User: The target is holo-[acyl-carrier-protein] synthase from Pleomorphochaeta sp.

Target sequence: MNKIGVDIVNIERISKLNDYAIKRLFNKVEVDKANSITNEKSRVEFLAGRFAAKEALAKALGVGFTKLIPSEIVITNLDSGQPEIKIEGKTLDAYPNLEMQVSISHDYPCAVAVVLVEDLNGKS

Starting nanobody, numbered sequentially along the chain: QVQLQESGGGLVQPGGSLRLSCAASGSVSSVWLYGWYRQPPGKQREWVATIFSFGDTAYADSVKGRFAISRDNAKNTVYLQMNDLKPEDTAVYYCNAESAMSESWGQGTQVTVSS

Modelled complex:
């Protein structure tokens, strides 16, 4: 059975984060991509969408960021533009058999993400 | 939402120590990080330290090695241990909590470092 999580993030919340928080909440790939976006509004919306996806995964698994390390949850885009979500590092060690799907949308002042997850190891 | 209440401020001599406390109540499970900020007299509020829900910590350069942020999860209380205090540490100290849709601030506690 797939589990589902949904999260909404106020985009302005992301704009208030300092550099320390950004580096701890996002993967280096995501930070580098955000830094290539010259328009500030677009950059903040990009990060808000990524963080909404991380929160949605946490909700779907029924855990908090004590079990999931946000910087190890990586959202990228396929060639089609469709978002993809993967995990790495210690988070992958804890959850080695997740299959995940993600959808992200934003319209100021909010970004929203939905994550479907199946933990193949637990047969949930 | 989350309510925050600071305590532990006061008057201390240079080189002394204080421990600030920030008791959190309400929707504490949704908090992704807690922070300490300070506002020196006549200056803008500035960041001091952060503790994340996953336990990581970060500090402003001006306080590294002297201040330590920690959290007691059972009591939902965040602490700021301030050692080797200097006159420039004089400020109102604020506790902050961040979540996806909101932020919360305490009322502030005065710290005065004076001989």
């Amino acid at each position: 059975m797939n589990k589902i999580g949904v999260d909404i993030v106020n985009i302005e919340r992301i704009s208030k984060l300092n550099d320390y928080a950004i580096k701890r909440l996002f993967n280096k790939v995501e930070v580098d991509k955000a830094n290539s976006i010259t328009n500030e509004k677009s950059r903040v919306e990009f990060l808000a969408g990524r963080f909404a996806a991380k929160e949605a995964l946490a909700k779907a698994l029924g855990v908090g960021f004590t079990k999931l390390i946000p910087s190890e949850i990586v959202i990228t885009n396929l060639d089609s533009g469709q978002p993809e979500i993967k995990i790495e590092g210690k988070t992958l060690d804890a959850y080695p058999n997740l299959e995940m799907q993600v959808s992200i949308s934003h319209d100021y002042p909010c970004a929203v993400a939905v994550v479907l997850v199946e933990d193949l190891n637990g047969k949930s | 939402q989350v309510q925050l209440q600071e305590s532990g401020g006061g008057l201390v001599q240079p080189g002394g120590s204080l421990r600030l406390s920030c008791a959190a109540s309400g929707s504490v499970s949704s908090v992704w990080l807690y922070g300490w900020y300070r506002q020196p007299p006549g200056k803008q509020r500035e960041w001091v330290a952060t503790i994340f829900s996953f336990g990581d910590t970060a500090y402003a350069d001006s306080v590294k090695g002297r201040f330590a942020i920690s959290r007691d999860n059972a009591k939902n209380t965040v602490y700021l241990q301030m050692n080797d205090l200097k006159p420039e540490d004089t400020a109102v100290y604020y506790c902050n909590a961040e979540s996806a849709m909101s932020e919360s601030w305490g009322q502030g506690t005065q710290v005065t470092v004076s001989s």

Every structure and effect discussed here is predicted, with no binding measurements involved.

What does D56L/A100S/M101L do to the nanobody?

Expert: The starting design has no reliable pose, so its contacts are unknown. These mutations are computed to be unfavorable, and the variant cannot be placed with confidence either.

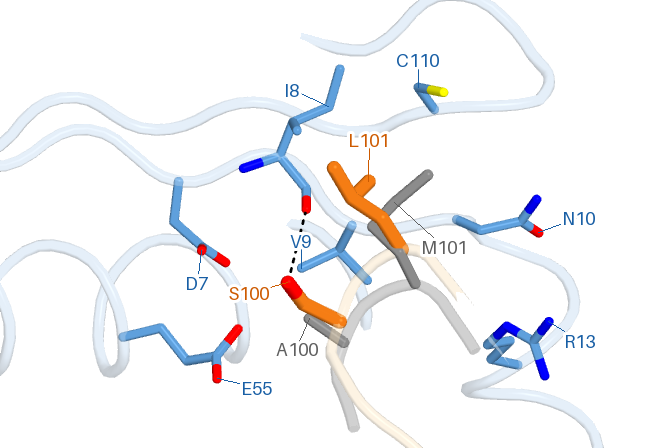
A100S/M101L near target I8, V9 and N10, with old side chains gray, new ones orange and target residues blue. Throughout, dashed lines are the polar contacts of just the one model drawn; the text follows the consensus of the predictions, so the two can differ.

User: What about F52Y/D56T, both in CDR2?

Expert: The pair is predicted to diminish binding relative to the start. No dependable contacts are available to explain why.

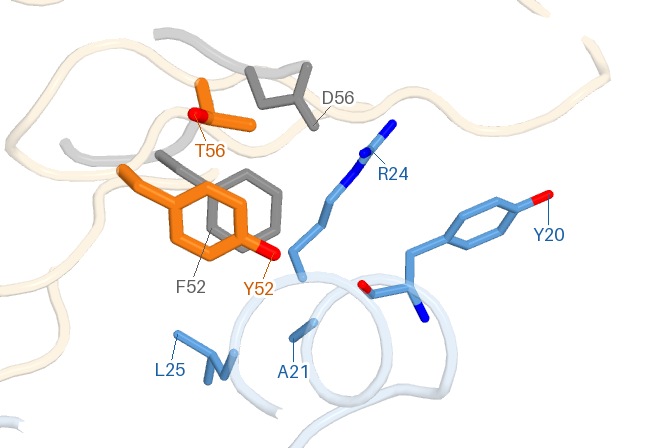
F52Y/D56T beside target A21, R24 and L25.

User: And D56K/E103A?

Expert: This variant is predicted to bind more weakly. Losing two negative charges and adding a positive one may hurt, though the pose remains uncertain.

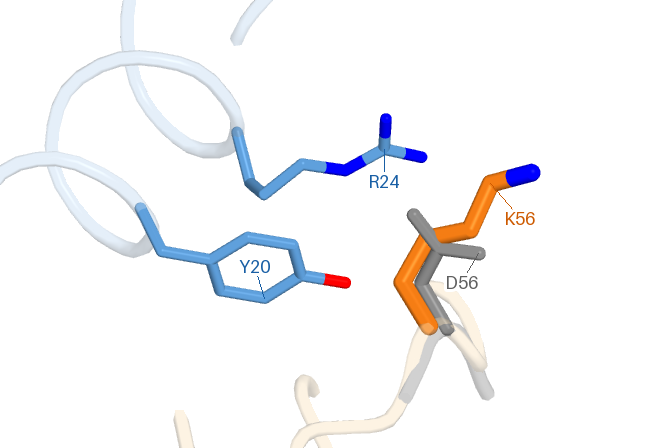
D56K with target Y20 and R24.

User: How does F52Y/S99T fare?

Expert: It is computed to be unfavorable, again without a settled pose. Both steps containing F52Y lose ground, but neither isolates the added hydroxyl.

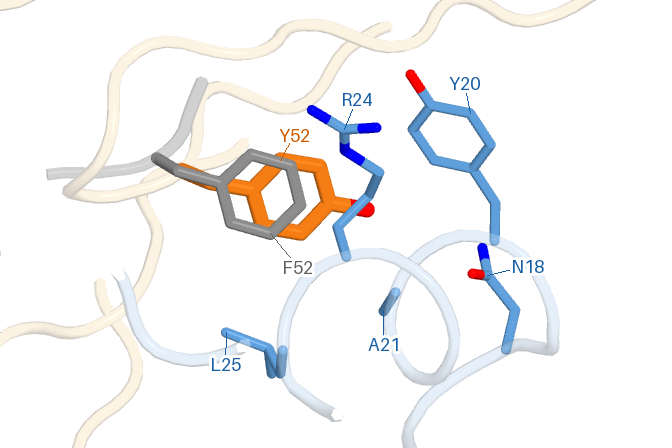
F52Y near target A21, R24 and L25.

User: What happens with D56G/Y59R?

Expert: These mutations are predicted to diminish binding. They remove an acid and an aromatic ring from CDR2, but the placement is too uncertain to blame either.

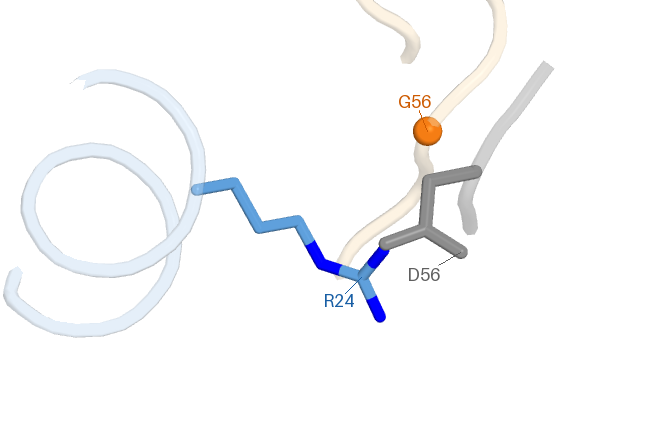
D56G beside target R24.

User: What does F52G/S53T/S102I do?

Expert: The combination is computed to be unfavorable, with no trustworthy interface to interpret.

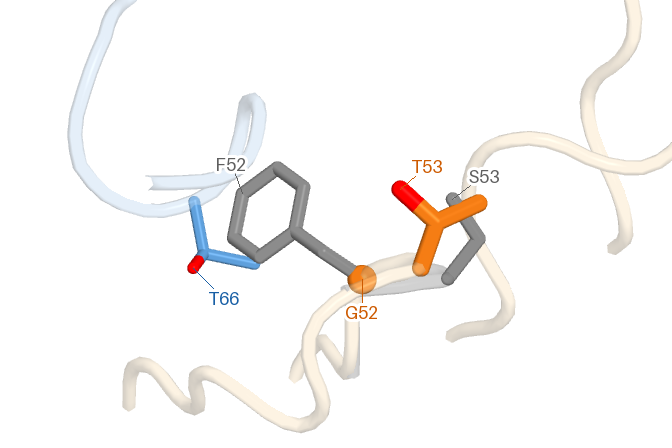
F52G/S53T near target T66, with the old binder superimposed on the new pose.

User: And F54Y/A58P/S102G?

Expert: The nanobody is predicted to bind more weakly and still has no clear pose. Proline and glycine might disturb its backbone shape. The start remains the current lead.

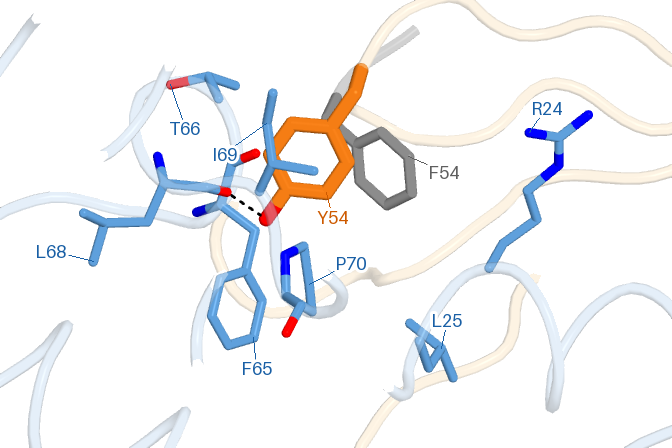
F54Y among target R24, F65, I69 and P70.

User: What about S53A/A100S/M101L?

Expert: This step is predicted to boost binding and becomes the current lead, now with a defined pose. Binder S100 rests against target V9, forms a backbone-to-backbone hydrogen bond with N10 and also hydrogen-bonds to E55. Binder L101 lies against target I8 and V9, while binder A53 grazes target F65 and T66.

A small polar residue followed by a hydrophobic one plausibly suits this target strand. However, A100S/M101L also appears in the first step, so either S53A contributes or D56L masks the pair's benefit there.

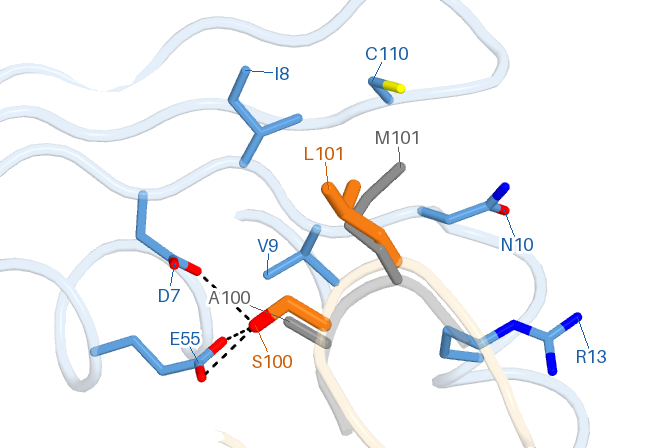
A100S/M101L beside target I8, V9, N10 and E55.

User: What does W32F/S102H do to that design?

Expert: Binder W32, in CDR1, contacts target V9, R13, I14, F51 and E55, hydrogen-bonding to E55, and binder S102 brushes target R13. The variant is predicted to bind much more tightly and becomes the current lead.

Binder F32 settles against target L17, L25 and F51, while binder H102 still only brushes R13. The smaller ring probably fits this hydrophobic patch well enough to outweigh the lost hydrogen bond, although the two mutations are not tested separately.

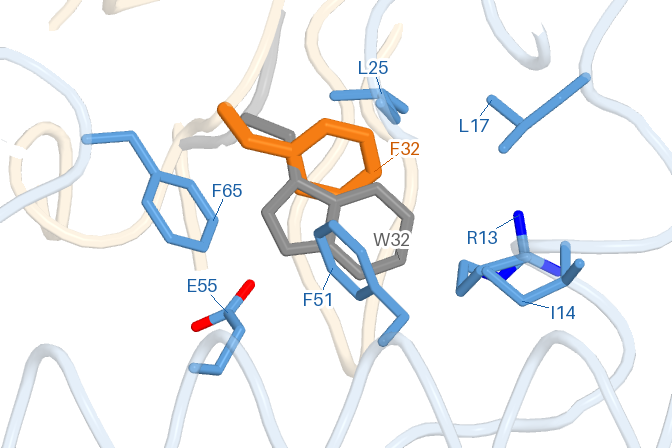
W32F among target L17, L25, F51 and E55.

User: How about A58S/L101F/H102G?

Expert: Binder A58 sits against target Y20, binder L101 against target I8, and binder H102 skims target R13. Replacing them is computed to be strongly unfavorable, and the pose becomes unreliable. Phenylalanine may crowd the strand, or glycine may loosen CDR3.

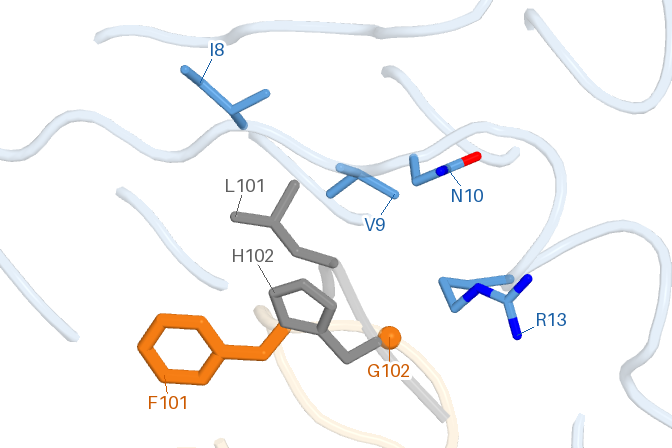
L101F/H102G near target I8, V9 and R13, with the variant superimposed on the earlier design's pose.

User: What if F32W/S100A/L101M restores those starting residues?

Expert: Binder F32 contacts target L17, L25 and F51. Binder S100 and L101 lie along target I8 to N10, with the serine also hydrogen-bonding to target D7 and E55. The reversal is predicted to diminish binding sharply.

Tryptophan regains its E55 bond but leaves L17 and L25, alanine loses the D7 and E55 bonds, and methionine spans I8 to N10. Those losses suggest that the hydrophobic fit, the serine hydroxyl or both matter.

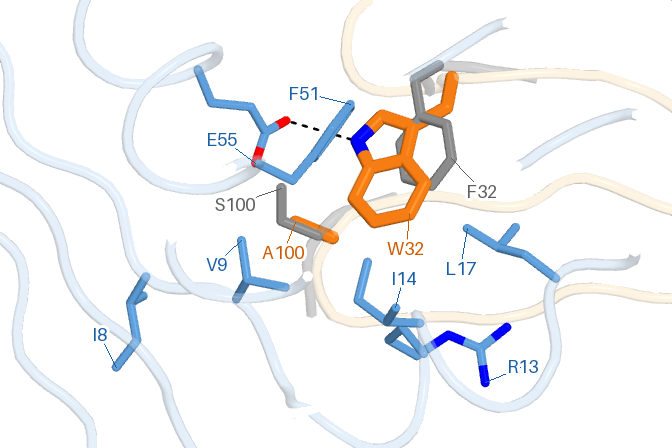
F32W/S100A with target V9, L17, F51 and E55.

User: And A53L/S99N?

Expert: Binder A53 now rests on target F65, and binder S99 lightly touches target R13. This variant is predicted to bind far more weakly. Leucine meets target T66 instead of F65, while asparagine stays marginal, so position 53 may have little room for bulk.

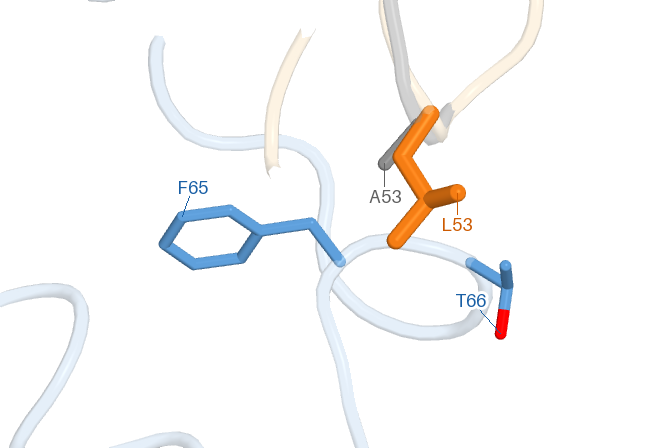
A53L beside target F65 and T66.

User: What happens with F52V/S99R/S100N?

Expert: Binder F52 lies against target A21, R24 and L25, and binder S99 skims target R13. Binder S100 rests on target V9 and hydrogen-bonds to D7, E55 and the backbone of N10. The step is computed to be strongly unfavorable, and the nanobody can no longer be placed reliably. Valine may cover too little of the helix, arginine may repel target R13, or asparagine may not fit where serine does.

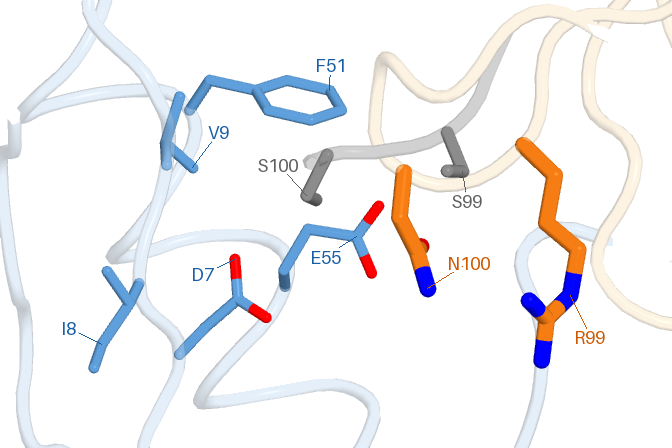
S99R/S100N near target D7, V9 and E55.

User: What comes of A58V/S99T?

Expert: Binder A58 contacts target Y20, and binder S99 grazes target R13. The pair is computed to be favorable and joins the current lead. Valine reaches both Y20 and target R24, while threonine still only grazes R13.

Elsewhere, binder F54 gains a backbone-to-backbone hydrogen bond with target F65, and binder S100 trades its bond to target D7 for one to the backbone of I8. Fuller packing by valine is a plausible cause, but S99T could contribute.

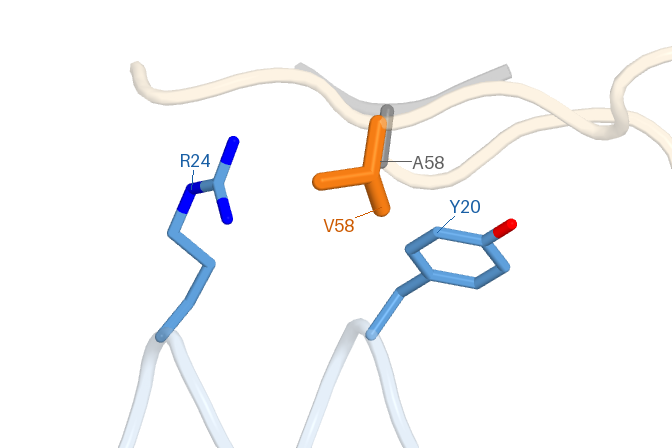
A58V with target Y20 and R24.

User: What about F54N/Y59P/S100I?

Expert: Binder F54 nestles among target R24, F65, I69 and P70, binder S100 holds the strand, and binder Y59 makes no consistent contact. These mutations are predicted to diminish binding greatly, leaving no dependable pose. Lost aromatic packing, crowding at position 100 or strain from proline could each be responsible.

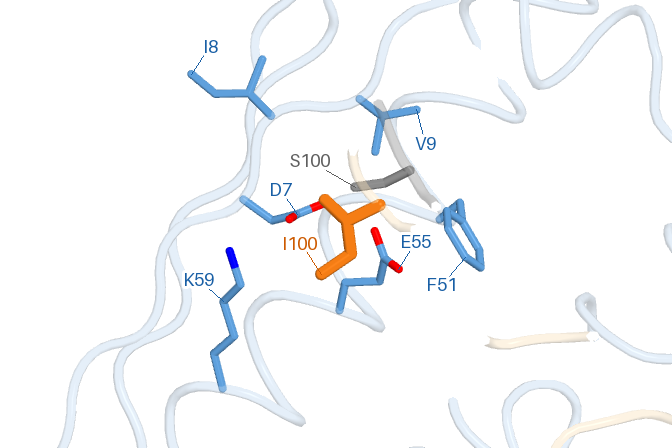
S100I near target D7, I8, V9 and E55.

User: How does F54T/T99E fare?

Expert: Binder F54 occupies that same patch around target F65, and binder T99 skims target R13. The step is computed to be highly unfavorable. Binder T54 only brushes target F65 and P70, and the glutamate forms no salt bridge with R13. Binder F32 also loses target L17, while binder S100 switches from target I8 back to D7. Threonine is probably too small to replace the ring.

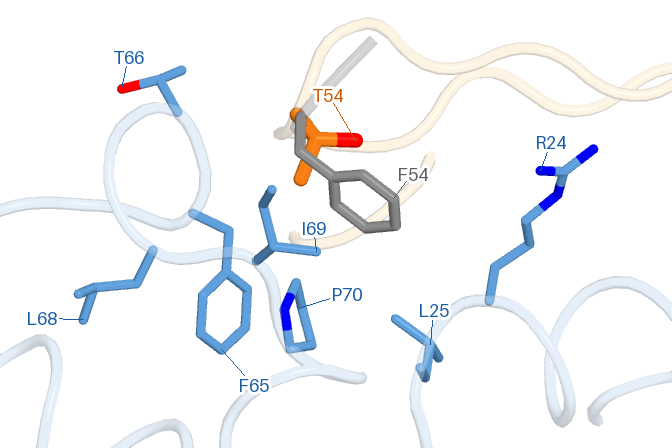
F54T among target R24, F65, I69 and P70.

User: And S100A/L101T?

Expert: Binder S100 hydrogen-bonds to the backbone of target I8 and N10, and binder L101 covers target I8 and V9. The variant is predicted to bind much more weakly. Alanine keeps the V9 contact and N10 bond but loses the I8 bond, and threonine makes only glancing contact with target I8, N10 and R13. Backbone pairing alone seems insufficient here.

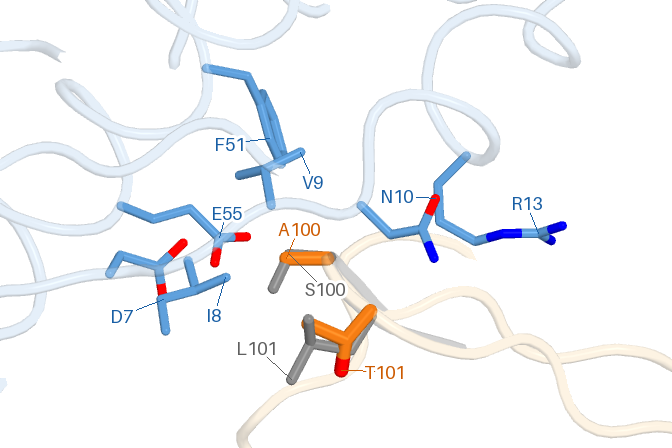
S100A/L101T beside target I8, V9 and N10.

User: What does F32M/F54L/S100N do?

Expert: Binder F32 and F54 fill hydrophobic patches that share target F65, while binder S100 grips the strand. Changing all three is computed to be very unfavorable, and the pose is no longer clear. Aliphatic side chains may substitute poorly for the rings, or asparagine may be too large.

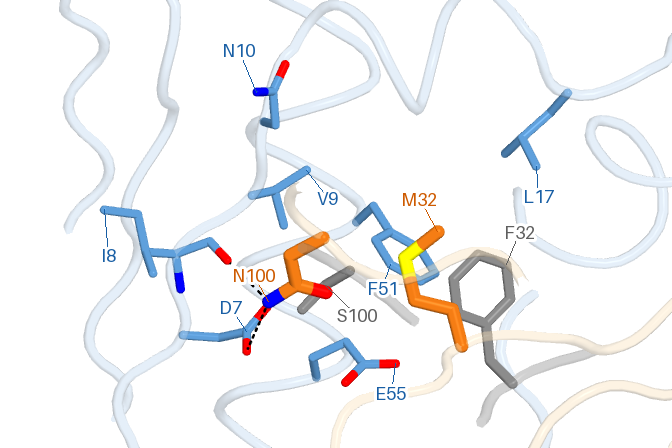
F32M/S100N near target V9, L17 and F51.

User: What about L33Y/D56Y?

Expert: Binder L33 lightly touches target L17 and A21, and binder D56 forms a salt bridge with target R24. The pair is predicted to diminish binding severely, with no reliable placement. Tyrosine cannot supply the charge at 56 and may be too bulky at 33.

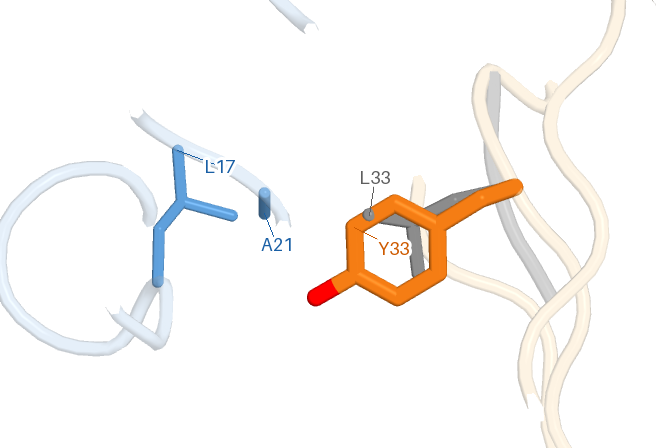
L33Y beside target L17 and A21.

User: Which design is best overall, and what does this target want?

Expert: The best carries W32F/S53A/A58V/S99T/A100S/M101L/S102H and is predicted to bind far more tightly than the start.

Final sequence: QVQLQESGGGLVQPGGSLRLSCAASGSVSSVFLYGWYRQPPGKQREWVATIFAFGDTVYADSVKGRFAISRDNAKNTVYLQMNDLKPEDTAVYYCNAETSLHESWGQGTQVTVSS

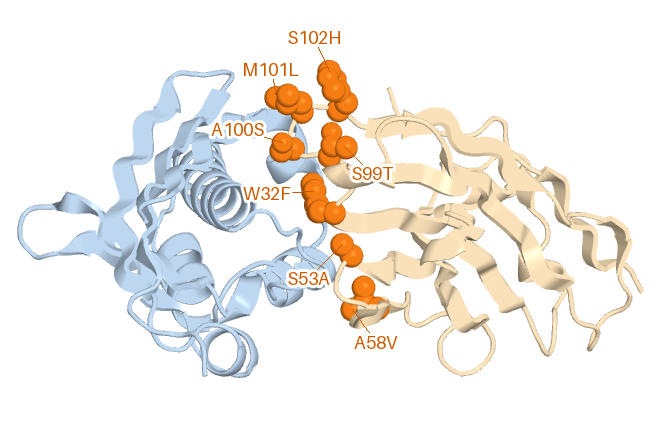
The final complex, with the target pale blue, the binder pale orange and side chains that differ from the start as orange spheres.

The predictions favor an aromatic core: binder F32 against target L17, L25, F51 and F65; binder F52 against target A21, R24 and L25; and binder F54 against target R24, F65, I69 and P70. Nearby, they favor a small residue at binder position 53 and hydrophobic cover for target Y20 from binder W47 and V58.

Along the target's I8 to N10 strand, they favor serine at binder position 100 for hydrogen bonding and leucine at 101 for packing. Acidic side chains complete the modelled interface, with binder D56 pairing with target R24, binder E98 with target R13, and binder E103 with target R13 and K16.

The predictions argue against replacing the phenylalanines, even with other aromatics, enlarging positions 33, 53 or 100, changing L101, or removing the charge at 56. Because every step combines mutations, these preferences for individual positions remain inferences.